Biochemist: The target is the ribosomal processing cysteine protease Prp from Eubacteriaceae.

Target sequence: MITCNFQREDGMIKSLVVNGHSGYDDIGKDIVCAAVSTLTISAINGLLEYVKLEFYYKVNEDGFLEFRIPEIYDDKQFTKAKAILETLYLGLKSIEKEYESYVKVVG

Starting nanobody, numbered sequentially along the chain: QVQLVESGGGLVQSGDSLRLSCTASGRTSSIILMGWYRQAPGKRRELVADIFFAGLTNYADSVKGRFTISRDNTKDTVYLQMNSLKPEDTAVYYCNAFSLREMRLYWGKGTQVTVSS

Predicted structure:
């Protein structure tokens, strides 16, 4: 199972931890892993390339990815980051609904 | 499904420079992070620098201002430019890469860097 754990402060998504493996199919054939990773990469690209927002990130060997959003003081940058992060959350919730035994979204 | 090959290690004198390279091959499309760790005898493996696929970098405090990590996405290759080398930089340097789709960290076999006084 992949767990996507969102932490929020005052309604703003401040961090995401993606942990585990779906177990839906073999590595390389797992459409659930592909869907989660594509949405996550797309959101990260949007934050870095479009919003120009640098953030903290960490990975490990146990199938762990964390990223955390710094405090955002510019209103335009804040709005853009929020839209990207909320779109990611909604996309992951849709995958969770389709693949309940393989993906869990928390937060 | 990913292989990492390091090169560029060697024996140098204090104050010299070295450039390490690491090329990823195999299933590289979901690699979101590549970087370098090092391990001196009797010490834990520690992060030196890493670089996200979109250019965001992270450095250990001990190498800031002296080492520079960069990436050539056309070659799936990461570089570590090591300037002003010190005896304390002596270690085996390991390349790593994280695949988000596989949720897996891959390691190279390492390359020895030895800095004499």
């Amino acid at each position: 199972m992949i767990t996507c754990n969102f932490q929020r402060e005052d309604g703003m998504i401040k961090s995401l931890v993606v942990n585990g493996h779906s177990g839906y199919d073999d590595i390389g054939k797992d459409i659930v892993c592909a869907a989660v990773s594509t949405l996550t990469i797309s959101a990260i690209n949007g934050l870095l390339e479009y919003v120009k927002l640098e953030f903290y990130y960490k990975v490990n060997e146990d199938g762990f990815l964390e990223f955390r959003i710094p405090e955002i003081y510019d209103d335009k940058q804040f709005t853009k980051a929020k839209a990207i992060l909320e779109t990611l959350y909604l996309g992951l919730k849709s995958i969770e609904k389709e693949y309940e035994s393989y993906v869990k979204v928390v937060g | 499904q990913v292989q990492l090959v390091e090169s560029g290690g060697g024996l140098v004198q204090s104050g010299d420079s070295l450039r390490l390279s690491c090329t990823a091959s195999g299933r590289t499309s979901s690699i979101i992070l590549m970087g370098w760790y090092r391990q001196a005898p009797g010490k834990r493996r520690e992060l030196v620098a890493d670089i996200f696929f979109a250019g965001l970098t992270n450095y250990a405090d001990s190498v800031k201002g002296r080492f520079t990590i960069s990436r050539d996405n056309t070659k799936d290759t990461v570089y570590l430019q090591m300037n002003s080398l010190k005896p304390e930089d002596t270690a085996v340097y390991y390349c790593n890469a994280f695949s988000l789709r596989e949720m897996r960290l891959y390691w190279g076999k390492g390359t020895q860097v030895t800095v004499s006084s």

Structural biologist: Every structure and binding effect here is a computer prediction, not a measurement.

Biochemist: Is the nanobody's Leu105Met variant predicted to bind the target more strongly?

Structural biologist: Yes, it appears to, and it becomes the incumbent. In CDR3, leucine lies against the target's Asn60 and Glu61. Methionine keeps both and also reaches Val59, so its longer, flexible chain probably covers more nonpolar surface.

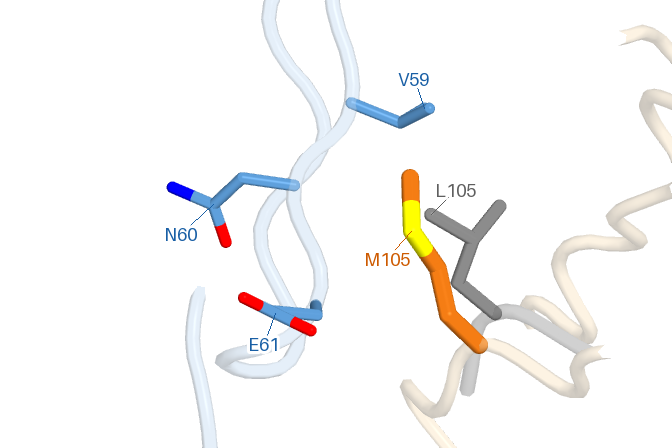
Leu105Met beside target Val59, Asn60 and Glu61, with the old side chain gray, the new one orange and target residues blue. Only one of the repeated predictions is pictured each time, with dashes for its possible hydrogen bonds; the text counts only contacts that most of the models share.

Biochemist: Does Ala54Leu compromise predicted binding relative to the incumbent?

Structural biologist: Yes, severely. This CDR2 alanine rests on Leu48 of a target helix. With leucine, no reliable binding arrangement emerges; I suspect there is too little room for it.

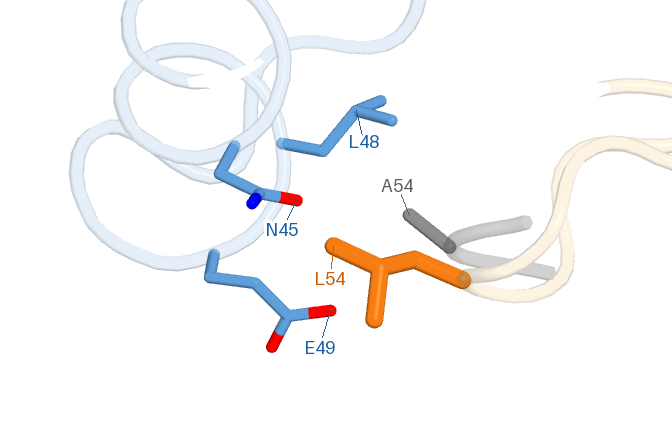
Ala54Leu overlaid on the earlier pose, near target Asn45, Leu48 and Glu49.

Biochemist: Would Asp50Glu with Leu100Ile be expected to raise or lower binding?

Structural biologist: Lower it sharply, most likely. Asp50 in CDR2 hydrogen-bonds to target Tyr57, while Leu100 in CDR3 nestles against target Ser37, Thr40, Ile41 and Leu65. The variant cannot be placed with confidence. A longer acid or a shifted branch point could each spoil a close fit, but I can't separate them.

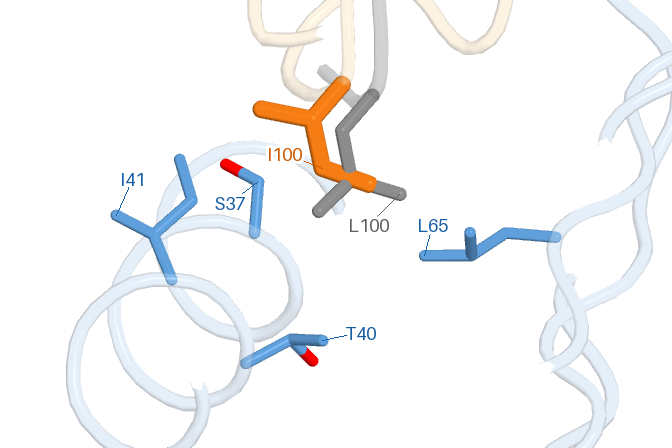
Leu100Ile overlaid on the earlier pose, among target Ser37, Thr40, Ile41 and Leu65.

Biochemist: Is the nanobody a worse binder after Phe98Pro?

Structural biologist: Yes, it is predicted to bind far worse. The CDR3 phenylalanine covers the target's Val59, Phe64 and Leu65, and proline leaves no convincing pose. It removes the aromatic ring and constrains the backbone; either could matter.

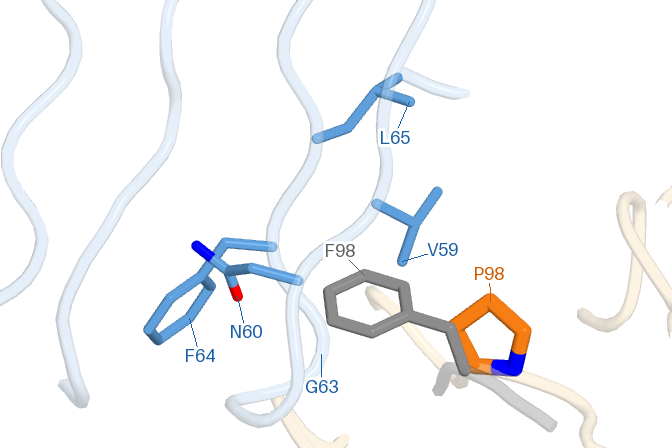
Phe98Pro with target Val59, Asn60, Gly63, Phe64 and Leu65.

Biochemist: Is a design with Arg101Ser and Met105Asn predicted to bind more strongly?

Structural biologist: No, it appears to bind more weakly. Arg101 in CDR3 leans on target Ala34, whereas serine only grazes Cys33 and Ser37. Asn105 trades methionine's packing for a hydrogen bond to the target's Asn60 backbone, and framework Trp107 gains contact with target Glu61. Lost packing at either substituted position may outweigh those gains.

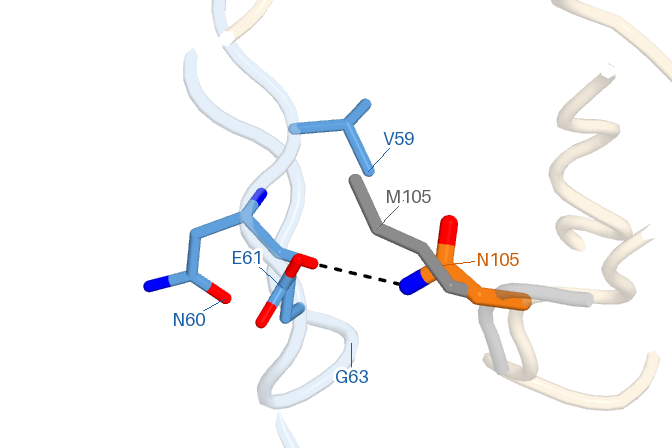
Met105Asn beside target Val59, Asn60, Glu61 and Gly63.

Biochemist: Does Phe98Arg compromise binding?

Structural biologist: Yes, drastically, according to the prediction, which offers no trustworthy pose. A flexible, charged side chain is presumably a poor replacement for a ring on the hydrophobic patch around target Val59.

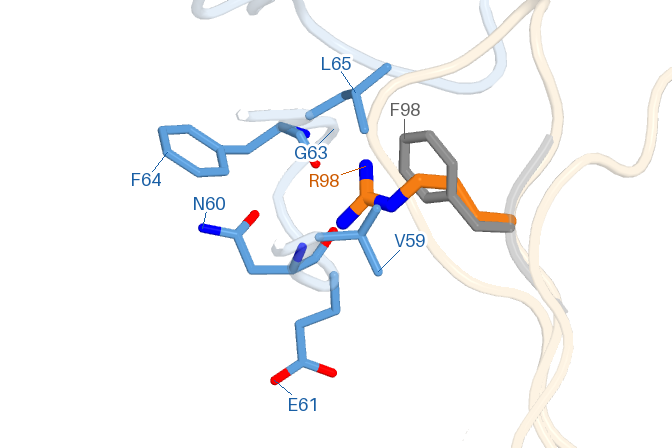
Phe98Arg overlaid on the earlier pose, near target Val59, Asn60, Glu61, Gly63, Phe64 and Leu65.

Biochemist: Would Leu33Tyr with Met105Asn be expected to raise or lower binding?

Structural biologist: Lower it greatly, and the binding arrangement becomes uncertain. Leu33 in CDR1 sits against the target's Tyr57 and Val59, where tyrosine might be too bulky. Asn105 also gives up methionine's nonpolar reach, so neither substitution can take the blame alone.

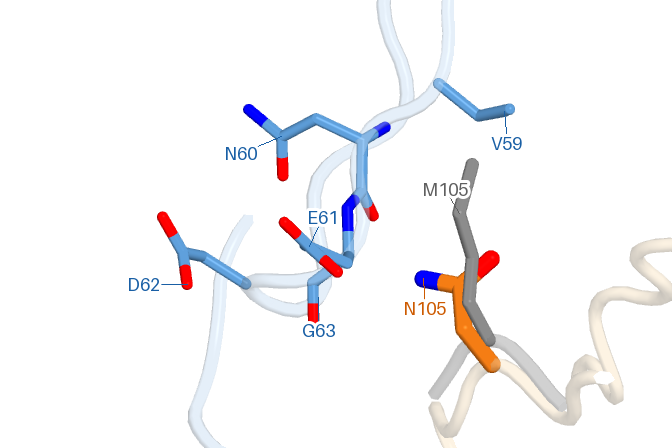
Met105Asn overlaid on the earlier pose, near target Val59, Asn60, Glu61, Asp62 and Gly63.

Biochemist: Is the nanobody a worse binder after Thr57Ala in its CDR2?

Structural biologist: No, it is predicted to bind better, so the incumbent now carries Ala57 and Met105. Threonine and alanine both just brush the target's Tyr57. However, nanobody Ala54 gains contact with target Glu49, and nanobody Asn58 hydrogen-bonds to the target's Tyr57 backbone. The smaller residue may let the loop settle more favorably.

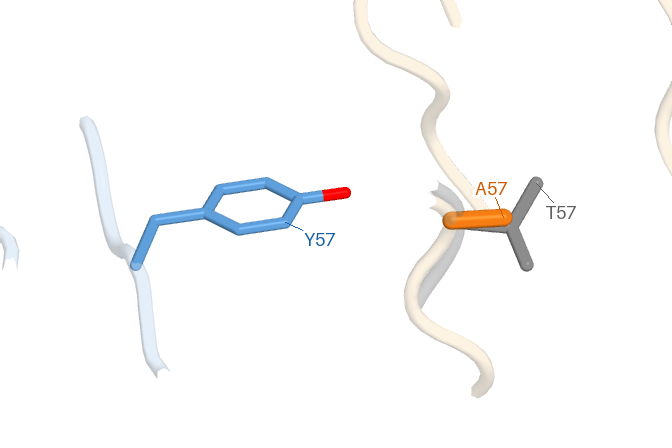
Nanobody Thr57Ala beside target Tyr57.

Biochemist: Is the variant with Leu56Ile and Arg101Gln predicted to bind more strongly?

Structural biologist: No, it appears much weaker. Like leucine, Ile56 in CDR2 touches target Leu48, Glu54, Phe55 and Tyr57 and makes a backbone hydrogen bond to Tyr57. Gln101 likewise keeps arginine's contacts with target Cys33 and Ala34. Nanobody Ile32 gains target Leu65, while the contacts that came with Ala57 disappear. These shifts hardly explain so large a drop.

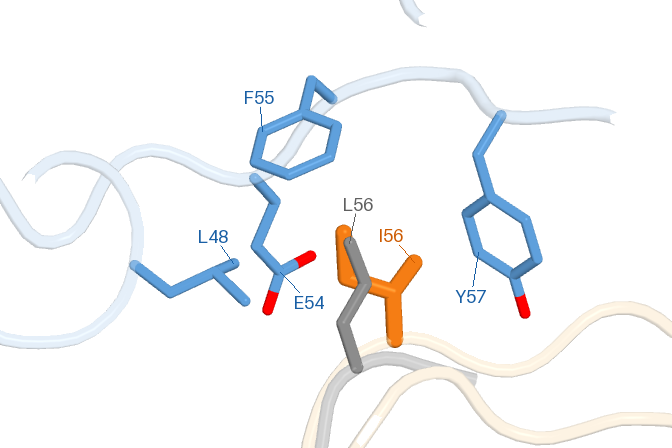
Leu56Ile among target Leu48, Glu54, Phe55 and Tyr57.

Biochemist: Does Met105Asp compromise predicted binding?

Structural biologist: Yes, badly, with no dependable pose. Aspartate is too short to mimic methionine along target Val59, Asn60 and Glu61, and its negative charge may repel that glutamate.

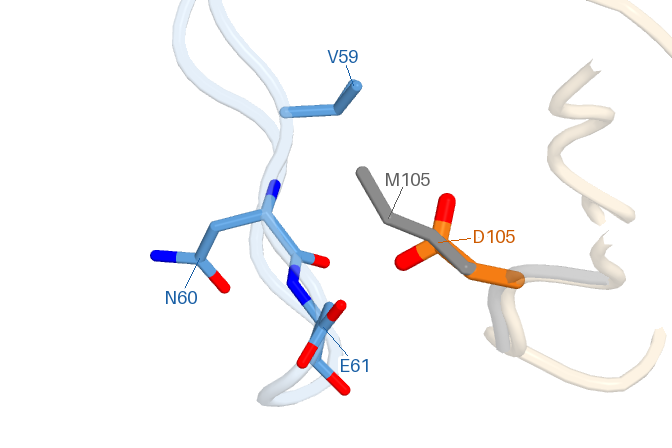
Met105Asp overlaid on the earlier pose, beside target Val59, Asn60 and Glu61.

Biochemist: Would Phe52Gln be expected to raise or lower binding?

Structural biologist: Lower it substantially, most likely. This CDR2 ring lies against target Leu48, Phe55 and Tyr57; glutamine touches Tyr56 and Tyr57 instead. The neighbors rearrange too: nanobody Asp50 switches its hydrogen bonding from target Tyr57 to Tyr56, Ile32 moves onto Tyr57, and Leu33 loses Val59. I infer that the ring anchors the interface in this hydrophobic cluster.

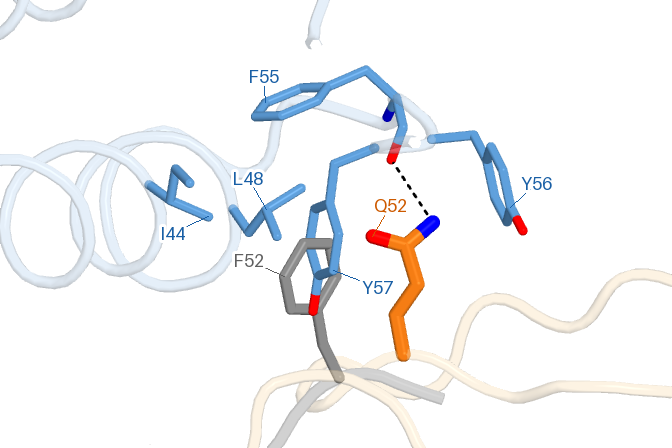
Phe52Gln with target Ile44, Leu48, Phe55, Tyr56 and Tyr57.

Biochemist: Is the nanobody a worse binder after Phe98Trp?

Structural biologist: Yes, it is predicted to bind worse, though the loss is smaller than with proline or arginine. In the incumbent, phenylalanine contacts target Val59. Tryptophan keeps that, adds Gly63 and Phe64, and hydrogen-bonds to the Asn60 backbone. The added contacts don't explain a decline; perhaps the larger ring fits with some strain.

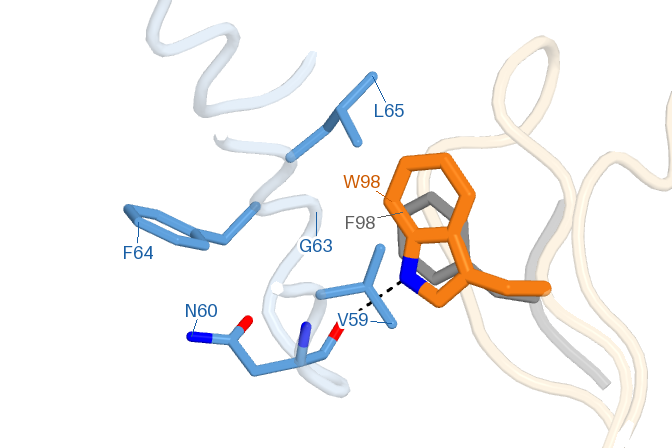
Phe98Trp with target Val59, Asn60, Gly63, Phe64 and Leu65.

Biochemist: Is a design with Ser30Gly and Asn58Gln predicted to bind more strongly?

Structural biologist: Yes, it appears to, and both substitutions join the incumbent. Ser30 in CDR1 has no stable target contact, while glycine skims target Ile41. Gln58 in CDR2 keeps its packing and backbone hydrogen bond with target Tyr57, but loses asparagine's side-chain bond. Elsewhere, nanobody Trp107 hydrogen-bonds to target Glu61 and Ile32 gains Leu65, while Met103 loses Phe64. The benefit may be indirect, and I can't assign it to either substitution.

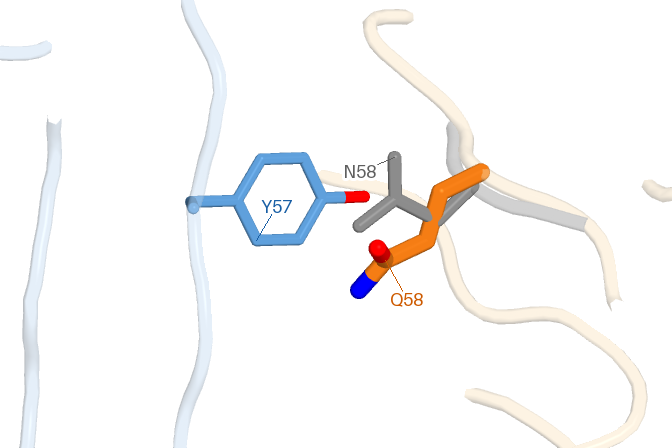
Asn58Gln beside target Tyr57.

Biochemist: Do Ala57Met and Arg104Phe together compromise binding?

Structural biologist: Yes, the predicted loss is large. Met57, like alanine, hardly meets target Tyr57, and Phe104 in CDR3 loses arginine's glancing contact with target Ile27. Nanobody Phe53 and Phe98 pick up target Ile41 and Gly63, respectively, but Asp50 and Gln58 lose their backbone hydrogen bonds to Tyr57. Added bulk may disturb the loops without burying useful surface.

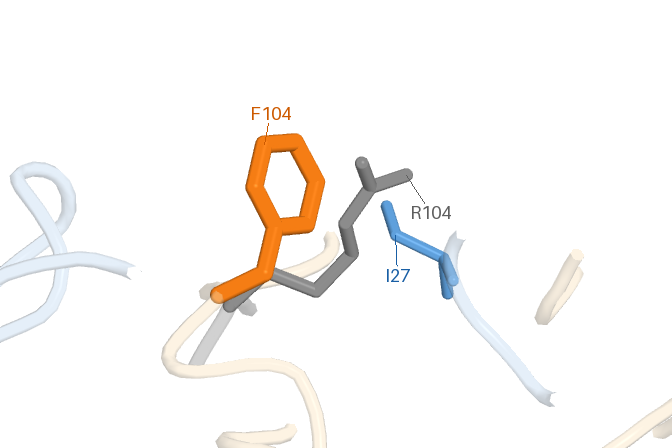
Arg104Phe near target Ile27.

Biochemist: Would Phe52Asn with Phe98Tyr be expected to raise or lower binding?

Structural biologist: Lower it steeply, most likely. Of phenylalanine's target partners, Ile44, Leu48, Phe55 and Tyr57, Asn52 keeps only Tyr57. Nanobody Phe53 takes up Ile44 and Leu48, while Asp50 loosens its hold on Tyr57. Tyr98 retains target Val59 and hydrogen-bonds to the Gly63 and Phe64 backbone. The result echoes Phe52Gln, suggesting the missing ring matters, though tyrosine's own effect is unresolved.

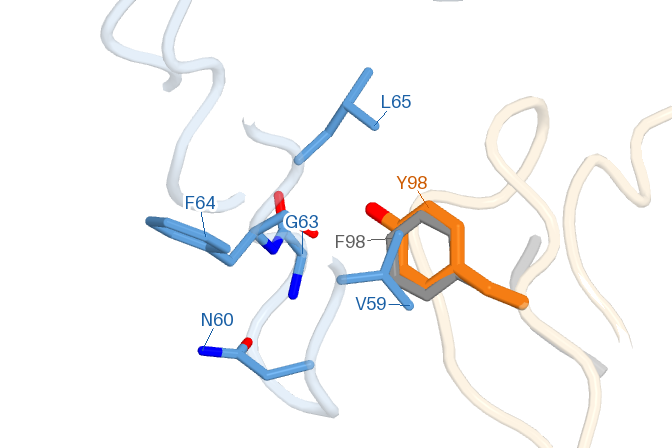
Phe98Tyr with target Val59, Asn60, Gly63, Phe64 and Leu65.

Biochemist: Is the nanobody a worse binder after Ile32Gly?

Structural biologist: Yes, it is predicted to bind worse. This CDR1 isoleucine touches target Ile41 and Leu65, whereas glycine holds no lasting contact. Nanobody Phe53 and Met103 pick up those residues, but Leu100 loses target Ser37 and Thr40, and Arg101 loses Ala34. Isoleucine may both fill space and support CDR3.

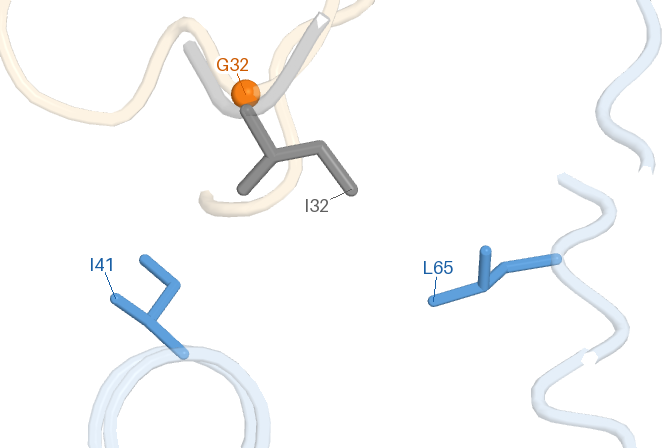
Ile32Gly beside target Ile41 and Leu65.

Biochemist: Is the variant with Leu100Gln and Arg104Asp predicted to bind more strongly?

Structural biologist: No, it appears far weaker, with no credible pose. Glutamine puts a polar amide where leucine meets target Ser37, Thr40, Ile41 and Leu65, and aspartate reverses a charge near target Ile27. Leucine's closer involvement makes its loss the likelier cause, but that is an inference.

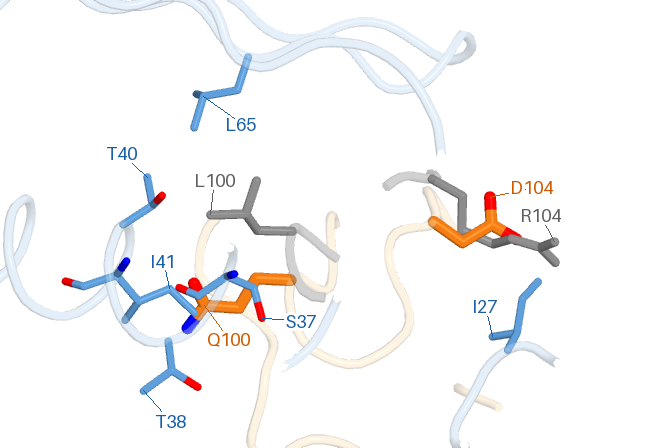
Leu100Gln and Arg104Asp overlaid on the earlier pose, near target Ile27, Ser37, Thr38, Thr40, Ile41 and Leu65.

Biochemist: Does Ile32Phe compromise predicted binding?

Structural biologist: Yes, heavily. Phenylalanine keeps target Ile41 but exchanges Leu65 for Ile44 and Asn45. Nanobody Phe52 loses Ile44, and Trp107 loses its hydrogen bond to target Glu61. The ring seems to intrude on Phe52's space, so excess bulk here may cost more than a gap.

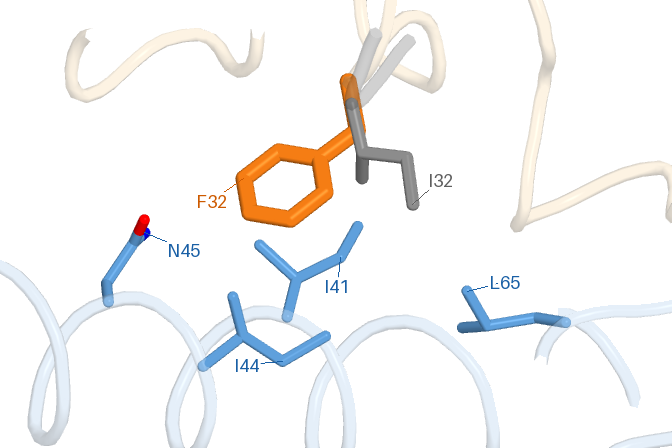
Ile32Phe among target Ile41, Ile44, Asn45 and Leu65.

Biochemist: Which design comes out best overall?

Structural biologist: The one carrying Ser30Gly, Thr57Ala, Asn58Gln and Leu105Met. It is predicted to bind far better than the starting nanobody, with a confidently modelled interface.

Its sequence: QVQLVESGGGLVQSGDSLRLSCTASGRTSGIILMGWYRQAPGKRRELVADIFFAGLAQYADSVKGRFTISRDNTKDTVYLQMNSLKPEDTAVYYCNAFSLREMRMYWGKGTQVTVSS

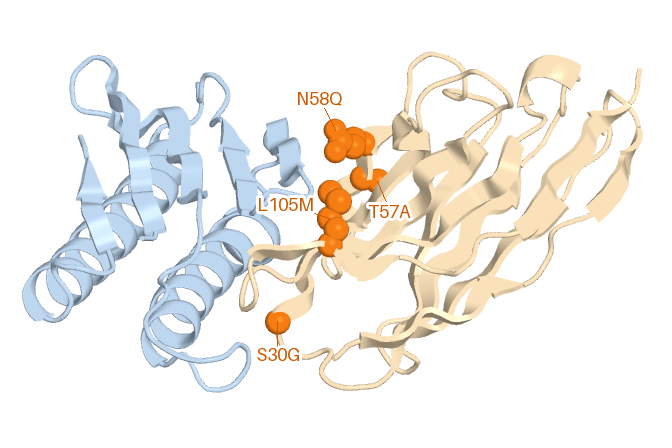
The final complex, with the target pale blue, the nanobody pale orange and side chains that differ from the start as orange spheres.

Biochemist: What does this target want from a binder?

Structural biologist: The predictions favor closely fitted hydrophobic side chains. That means phenylalanine at nanobody position 52 against target Ile44, Leu48, Phe55 and Tyr57, and at 98 against Val59. They also favor isoleucine at 32 against Ile41 and Leu65, flexible methionine at 105 along Val59 to Glu61, and small alanines at 54 and 57. Nanobody Leu33, Leu56 and Leu100 supply further packing, although they were only changed alongside other substitutions.

Modelled hydrogen bonds complete the interface: nanobody Asp50 and Gln58 to target Tyr57, the backbones of Glu102 and Met103 to His21, and Trp107 to Glu61. The predictions argue against extra bulk at 32, 54 or 98, removing the side chain at 32, a polar residue at 52, proline or arginine at 98, and an acid at 105. They also give no reason to pursue new hydrogen bonds at the expense of well-fitted packing.